# Antibody Fv variants against a Burkholderiales HIT domain-containing protein

The target is a HIT domain-containing protein from Burkholderiales: MHMHIVPRYYVQSTEDHEFLRADGEGGVDYAPLIVNASPFTSPEAAADAVQDHCGGQGVVFRCYELEGS

The starting Fv, numbered sequentially along each chain, is: VH: QVQLVQSGAEVKKPGASVKVSCKASGYTFTDSKIHWVRQAPGQGLEWMGRINPKNGETKYAPRLQDRVTMTRDTSTSTVYMELSSLRSEDTAVYYCAREDLDTIMEYWGQGTTVTVSS VL: DVVMTQSPLSLPVTLGQPASISCKSSQSVVGDFDITYLHWFQQRPGQSPRRLIYKVSNRDSGVPDRFSGSGSGTDFTLKISRVEAEDVGVYYCMQSAHWPLTFGQGTRLEIK

In silico complex, binder last:
């Protein structure tokens, strides 16, 4: 397994300040802390999620994470 | 350290109800959903539903939604699954399993055997 | 309901030889976050199920590296590179992308 650094994008609702996370069931849930949030792999997907899950009321955070191939 | 400990075996008659408990320890109870899965003798796994202990929200398998109720008691870190109007085909081992954040069924209880016989 | 179809249903294997189990879903199991919600469980005789692999290819802690998962879309595979005696049991795939959650029928792995 090879490790490398990749960008990841997290979405926070500006209305309740919670972060989007996978609900483990194919959909979206919310978490109060970014450490428990789920990453999007592209900025476009994160922007779409702001519209789809936050009604346009959200922000996108870009983080760099270690990932194995 | 995460443990899910289920209540003991039950023998029931058709038409009765059964309530199985699943006591969680080793994590913050309200941070994870609990699923129930059953397995009839010699058969595969059937998902029954799940409960979110944070708010009590449930989702049930459509085949069972008229007969299954899942509840929780946050003061004892325990979830319950109640199945009513029992039939012989409800004879199975019933498992609880934890959904940890965005991963599913990482930890399983030991199983509870429910036998429905006349 | 998403139907999860496993093949073969019975898999006799010689010790030390590879094994491969197929799982096919009746529709895509890709959900939000571009996550593929396909998981593999092992049930040894007389035991509770144990998760082996989650989200297609991630091995759980304590799962030997001879187990690997792969696939995309609707076609998925669990491989065991060298079967050992402790691998006897029933293997299930499961999808969690769609309600209700559904398991495959199971593949019984036996040593011949």

Every structure and every effect on binding described here comes from computation, not experiment.

1. The first design pairs heavy R50W with light S96H. Heavy Arg50 lies against target Glu25 and forms a salt bridge with it, while light Ser96 hydrogen bonds to the backbone of target Gly24 and Gly26. Here the substitutions lower predicted binding, so the starting Fv remains the parent sequence. The variant cannot be placed reliably on the target. Losing the charge pair and crowding the target backbone are both plausible causes, and this design cannot separate them.

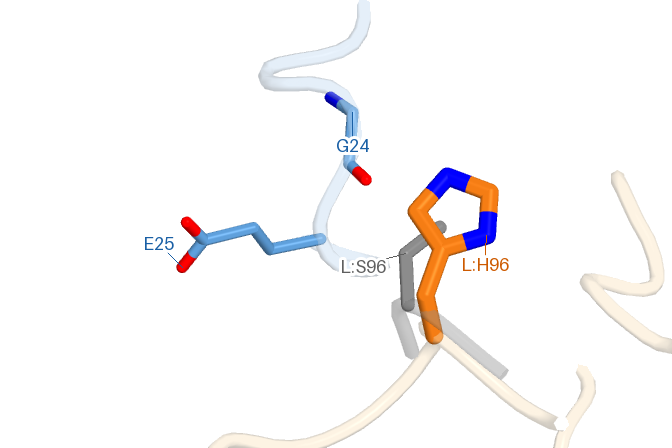
Light S96H beside target Gly24 and Glu25, with the old side chain gray, the new one orange and target residues blue, as in all close-ups. The close-ups each come from a single predicted structure, whose polar contacts are dashed; the description keeps to bonds found in a majority of the models.

2. Heavy L101N replaces a CDR-H3 leucine that rests against target Arg21. The variant is predicted to bind about as strongly as the parent sequence, and is not kept. The asparagine only grazes target Arg21, Asp23 and Gly24, which suggests that the leucine's hydrophobic contact contributes little.

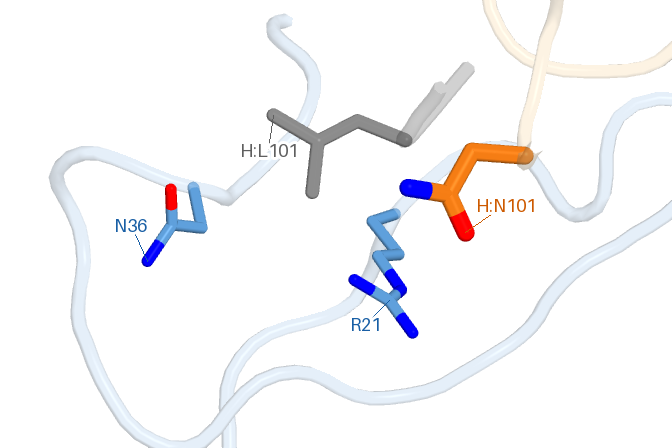
Heavy L101N with target Arg21 and Asn36.

3. Heavy L101E puts an acid at the same position next to target Arg21, and light I35V shortens a CDR-L1 residue that just brushes target Ala22. This design gives a predicted loss of affinity and is set aside. One might expect glutamate to pair with the arginine, but no dependable bound structure emerges to show that, or to tell us which substitution is responsible.

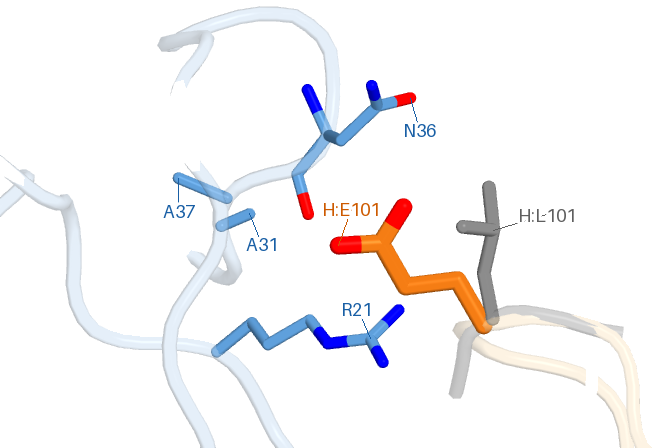
Heavy L101E, overlaid on the parent's pose, with target Arg21, Ala31, Asn36 and Ala37.

4. Light D32A/Y37E alters CDR-L1. Light Asp32 makes a main-chain hydrogen bond with target Gly26 and contacts target Gly27 and Val28, while light Tyr37 lies against target Gly24 and Gly26. The variant's affinity is estimated to be higher than that of the parent sequence, and both substitutions are carried forward. Light Ala32 keeps the main-chain bond, which needs no particular side chain, and light Glu37 hydrogen bonds to the backbone of target Gly26. Heavy His35 now meets target Glu25, and heavy Glu99 bonds to the backbone of target Gly24, though it also approaches the like-charged target Asp23. The target loop may simply seat better, but neither substitution can take the credit alone.

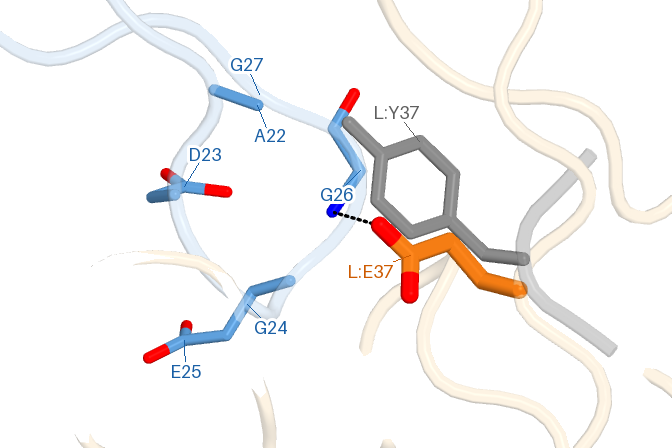
Light Y37E with the target segment from Ala22 to Gly27.

5. Light S96Q lengthens the CDR-L3 serine that hydrogen bonds to the target backbone at Gly24 and Gly26. Here the substitution sharply lowers predicted binding, and the serine stays. There is no trustworthy model of the complex, but a likely reading is that glutamine, although polar, is too long for a site so close to the target's main chain. Histidine may have had the same difficulty in design 1.

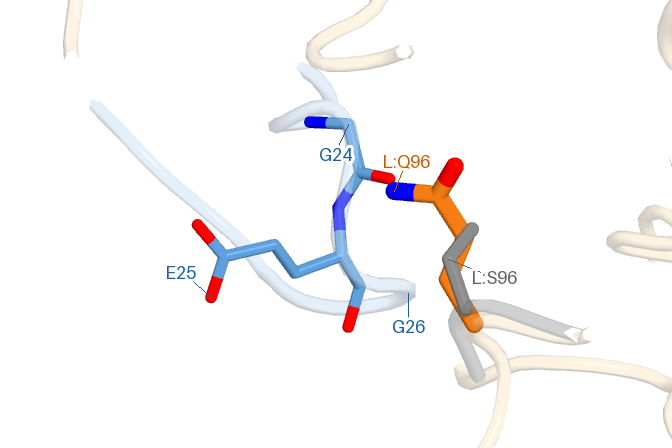
Light S96Q, overlaid on the parent's pose, with target Gly24, Glu25 and Gly26.

6. Heavy L101T changes a leucine that, in the current parent sequence, both touches target Arg21 and makes a backbone hydrogen bond to it. The variant is expected to bind about as well as the parent sequence, which is retained. Threonine makes only glancing contact with target Arg21 through Gly24, and heavy Lys33 gains a salt bridge to target Asp23. As with asparagine, a small neutral residue seems acceptable here.

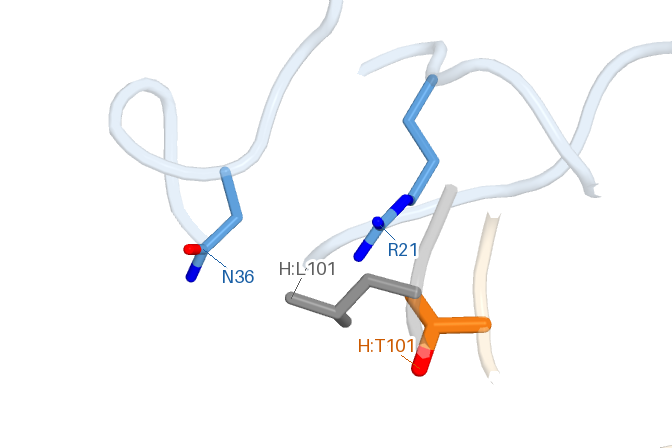
Heavy L101T with target Arg21 and Asn36.

7. Heavy D102Y comes together with light F33D. Heavy Asp102 contacts target Ala22, and light Phe33 spreads across target Leu20, Arg21, Ala22, Ser38, Pro39 and Phe40. The result is a large predicted loss of affinity, with no well-defined binding mode, and neither change is kept. Putting a carboxylate where a ring covered a partly hydrophobic patch is probably costly, although the new tyrosine may contribute too.

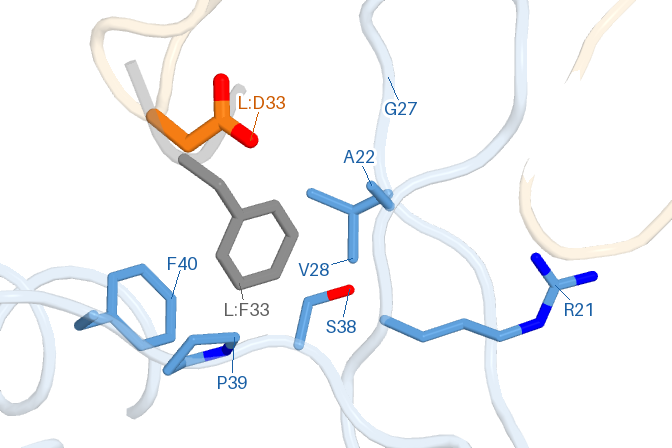
Light F33D, overlaid on the parent's pose, with target residues including Arg21, Ala22, Val28 and Phe40.

8. Light G31Q adds a side chain at a CDR-L1 glycine that scarcely reaches target Gly26. Affinity is estimated to be far below that of the parent sequence, so the glycine stays. The variant has no reliable placement, and so faint an original contact does not explain the drop. The loop may need a backbone conformation that favors glycine, or there may be no room for glutamine.

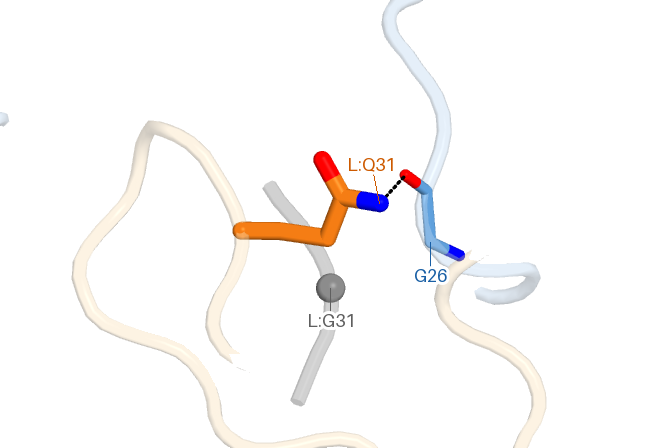
Light G31Q with target Gly26.

9. Light W99H puts a smaller ring in place of the CDR-L3 tryptophan, which lies against target Glu25 and hydrogen bonds to it. Here the substitution raises predicted binding and joins the parent sequence. The histidine itself makes no persistent contact with the target. Light Glu37 now settles against target Gly24, while heavy Glu99 gives up its contacts with that glycine and its unfavorable approach to target Asp23. The benefit may therefore be indirect, through a shift of the target loop, though the contacts do not settle this.

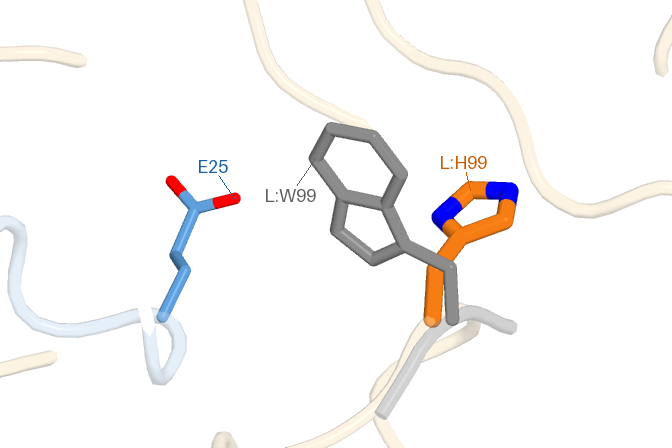
Light W99H with target Glu25.

10. Light E37D shortens the glutamate resting on target Gly24 by a methylene group. The variant is predicted to bind much less strongly than the parent sequence and is dropped. Aspartate manages only a marginal contact with target Gly26. Since the charge is unchanged, reach is probably what matters.

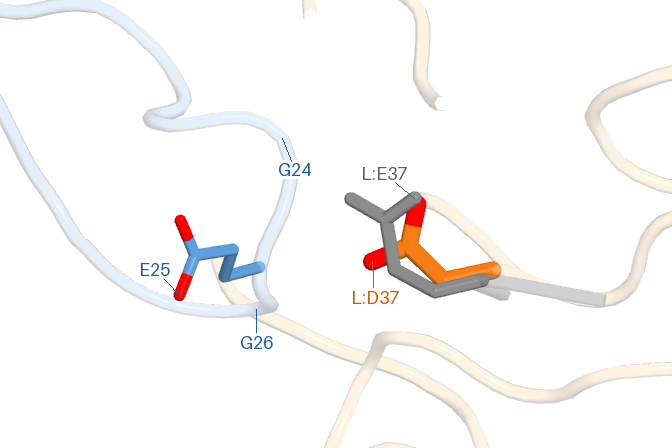
Light E37D with target Gly24, Glu25 and Gly26.

11. Light E37Y/A97V restores tyrosine in place of the glutamate on target Gly24, and enlarges a CDR-L3 alanine that skims target Glu25 and Gly26. This design shows a predicted loss of affinity, leaving the parent sequence unchanged. The tyrosine contacts target Gly24 and Gly26, and the valine also meets Gly26, but light Ser96 loses its hydrogen bond to the target Gly24 backbone. The added bulk may displace the loop from that bond, and either substitution could be doing it.

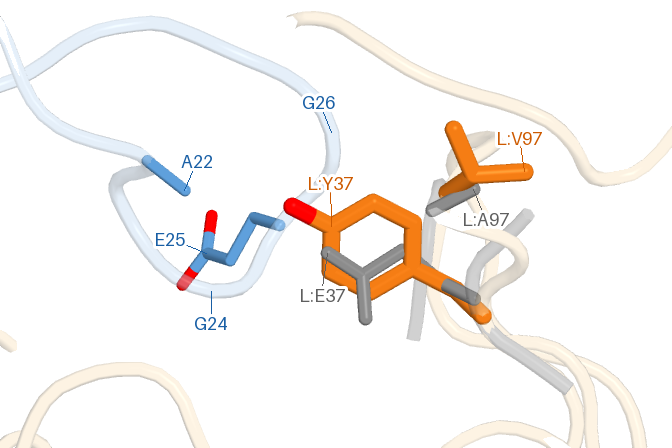
Light E37Y/A97V with target Ala22, Gly24, Glu25 and Gly26.

12. Light F33L exchanges the ring covering target Leu20, Arg21, Ala22, Ser38 and Phe40 for an aliphatic side chain. Estimated affinity is lower than that of the parent sequence, and phenylalanine is retained. Leucine occupies much the same patch, picking up target Val28 but losing target Ser38. Hydrophobicity alone appears not to replace the broad, flat surface of the ring.

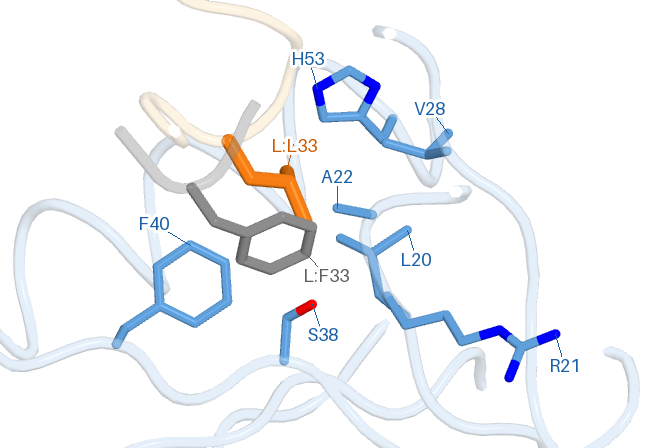
Light F33L with target Leu20, Arg21, Ala22, Val28, Ser38, Phe40 and His53.

13. Heavy I104A trims a CDR-H3 isoleucine that is only lightly in touch with target Gly24. Here predicted binding holds about steady, and the substitution is not adopted. Alanine has no lasting contact with the target, so the isoleucine side chain probably adds little to the interface.

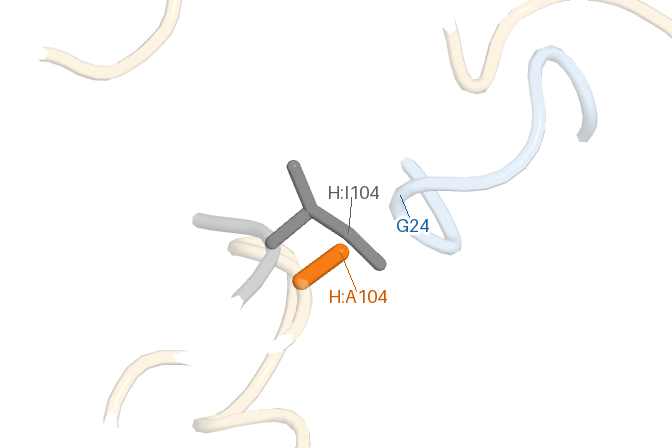
Heavy I104A with target Gly24.

14. Heavy L101D is combined with light I35T. Heavy Leu101 now has a backbone hydrogen bond to target Arg21 and leans on target Asn36, while light Ile35 grazes target Ala22. The variant is computed to bind far more weakly than the parent sequence and is discarded. No convincing complex is obtained. As in design 3, an acid at heavy 101 accompanies a smaller residue at light 35, so the cause could be extra negative charge near an acidic target loop, poorer support for CDR-L1, or both.

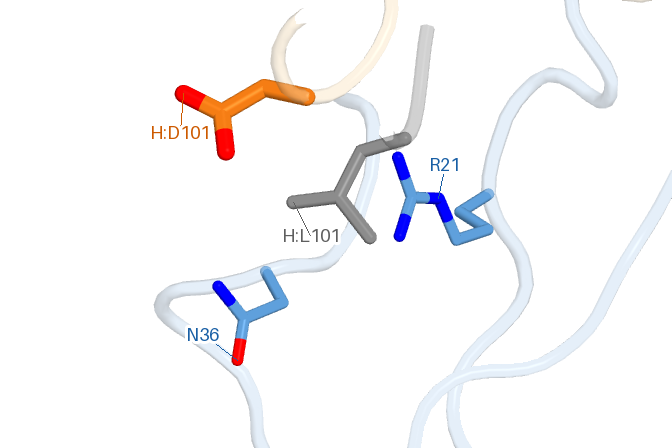
Heavy L101D with target Arg21 and Asn36.

15. Heavy L101Y with light F33L changes both the leucine beside target Arg21 and Asn36 and the ring on the patch around target Leu20 and Phe40. The predicted loss of affinity is large, and the parent sequence stands. The tyrosine touches target Asn36 but lacks the backbone bond to target Arg21, and light Leu33 makes the same contacts as in design 12. Because light F33L alone costs less, the tyrosine seems to add a penalty, perhaps through its bulk, given that asparagine and threonine are tolerated.

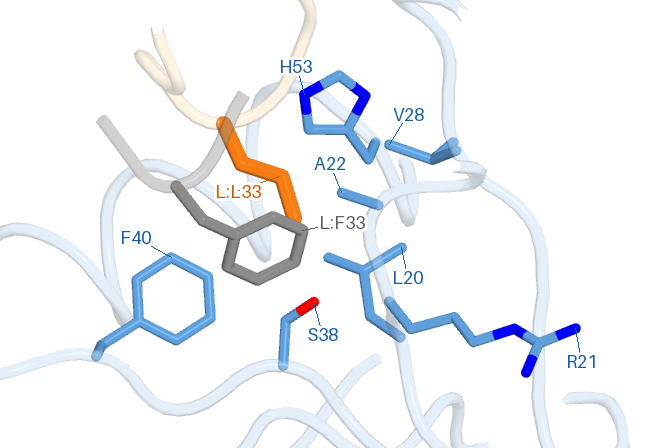
Light F33L in this double variant, with target residues including Leu20, Arg21, Val28 and Phe40.

16. Heavy K33Y/R50Y replaces basic residues in CDR-H1 and CDR-H2, both of which form salt bridges with target Glu25 in the parent sequence. The variant's affinity is estimated to be much lower, and it is not taken further. Its position on the target is uncertain. Tyrosine can donate a hydrogen bond but cannot balance a charge, so the likely problem is that target Glu25 loses its positive partners.

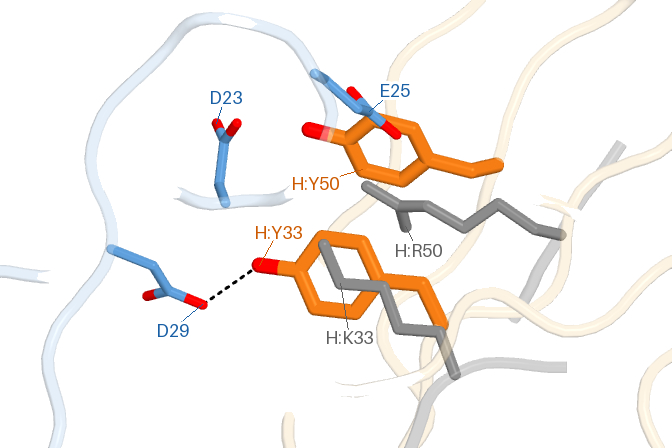
Heavy K33Y/R50Y with target Asp23, Glu25 and Asp29.

17. Heavy E99N puts a shorter, neutral amide in place of a CDR-H3 carboxylate that sits close to target Glu25. Here the substitution raises predicted binding and is kept. The asparagine only brushes target Asp23, and heavy Lys33 loses its salt bridge to target Glu25. Relief of repulsion between the acids probably outweighs that loss.

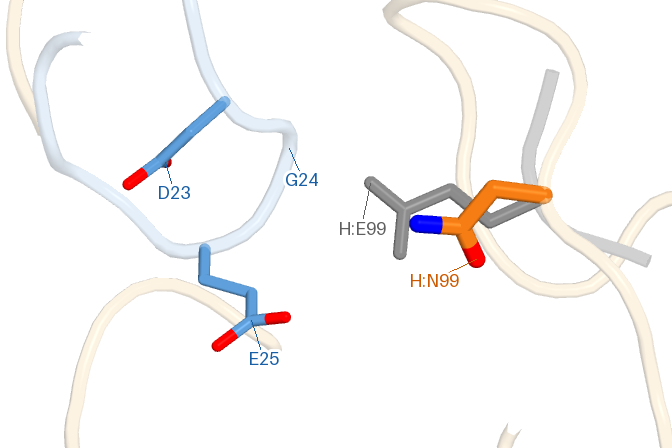
Heavy E99N with target Asp23, Gly24 and Glu25.

Design 17 is the best overall, carrying heavy E99N and light D32A/Y37E/W99H. It is predicted to bind far better than the starting Fv, and its interface is modelled with confidence.

Its sequence is: VH: QVQLVQSGAEVKKPGASVKVSCKASGYTFTDSKIHWVRQAPGQGLEWMGRINPKNGETKYAPRLQDRVTMTRDTSTSTVYMELSSLRSEDTAVYYCARNDLDTIMEYWGQGTTVTVSS VL: DVVMTQSPLSLPVTLGQPASISCKSSQSVVGAFDITELHWFQQRPGQSPRRLIYKVSNRDSGVPDRFSGSGSGTDFTLKISRVEAEDVGVYYCMQSAHHPLTFGQGTRLEIK

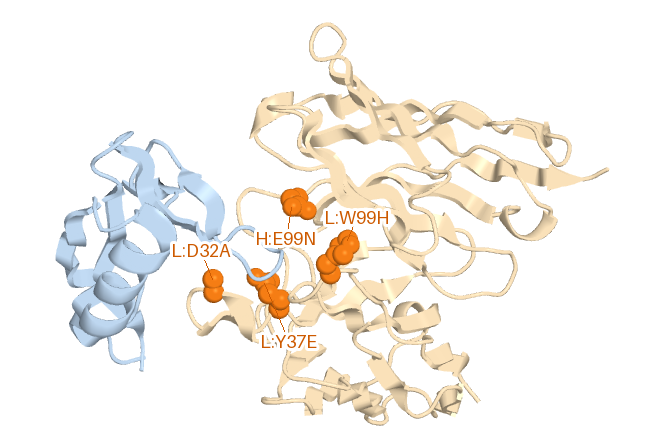
The whole final complex, with the target pale blue, the binder pale orange and side chains that differ from the start as orange spheres.

The predictions favor a binder that holds the target loop from Gly24 to Gly27 largely by its backbone and supplies a positive partner for target Glu25. In the final model, heavy Arg50 provides that charge. A small polar serine at light 96 bonds to target Gly24, the main chain of light Ala32 bonds to target Gly26, and glutamate at light 37 has the length to reach target Gly24. Beside the loop, the patch around target Leu20, Ala22 and Phe40 is best served by phenylalanine at light 33. Near target Glu25, neutral asparagine is preferred to glutamate at heavy 99, and histidine to tryptophan at light 99.

The same predictions argue against putting a long side chain at light Gly31 or Ser96, shortening light Glu37, giving up the ring of light Phe33, or removing the positive charges around target Glu25. Heavy 104 accepts alanine and heavy 101 accepts small neutral polar residues, though without predicted gain. Acids and tyrosine at heavy 101 are probably best avoided, with the caveat that each appears only alongside a second substitution.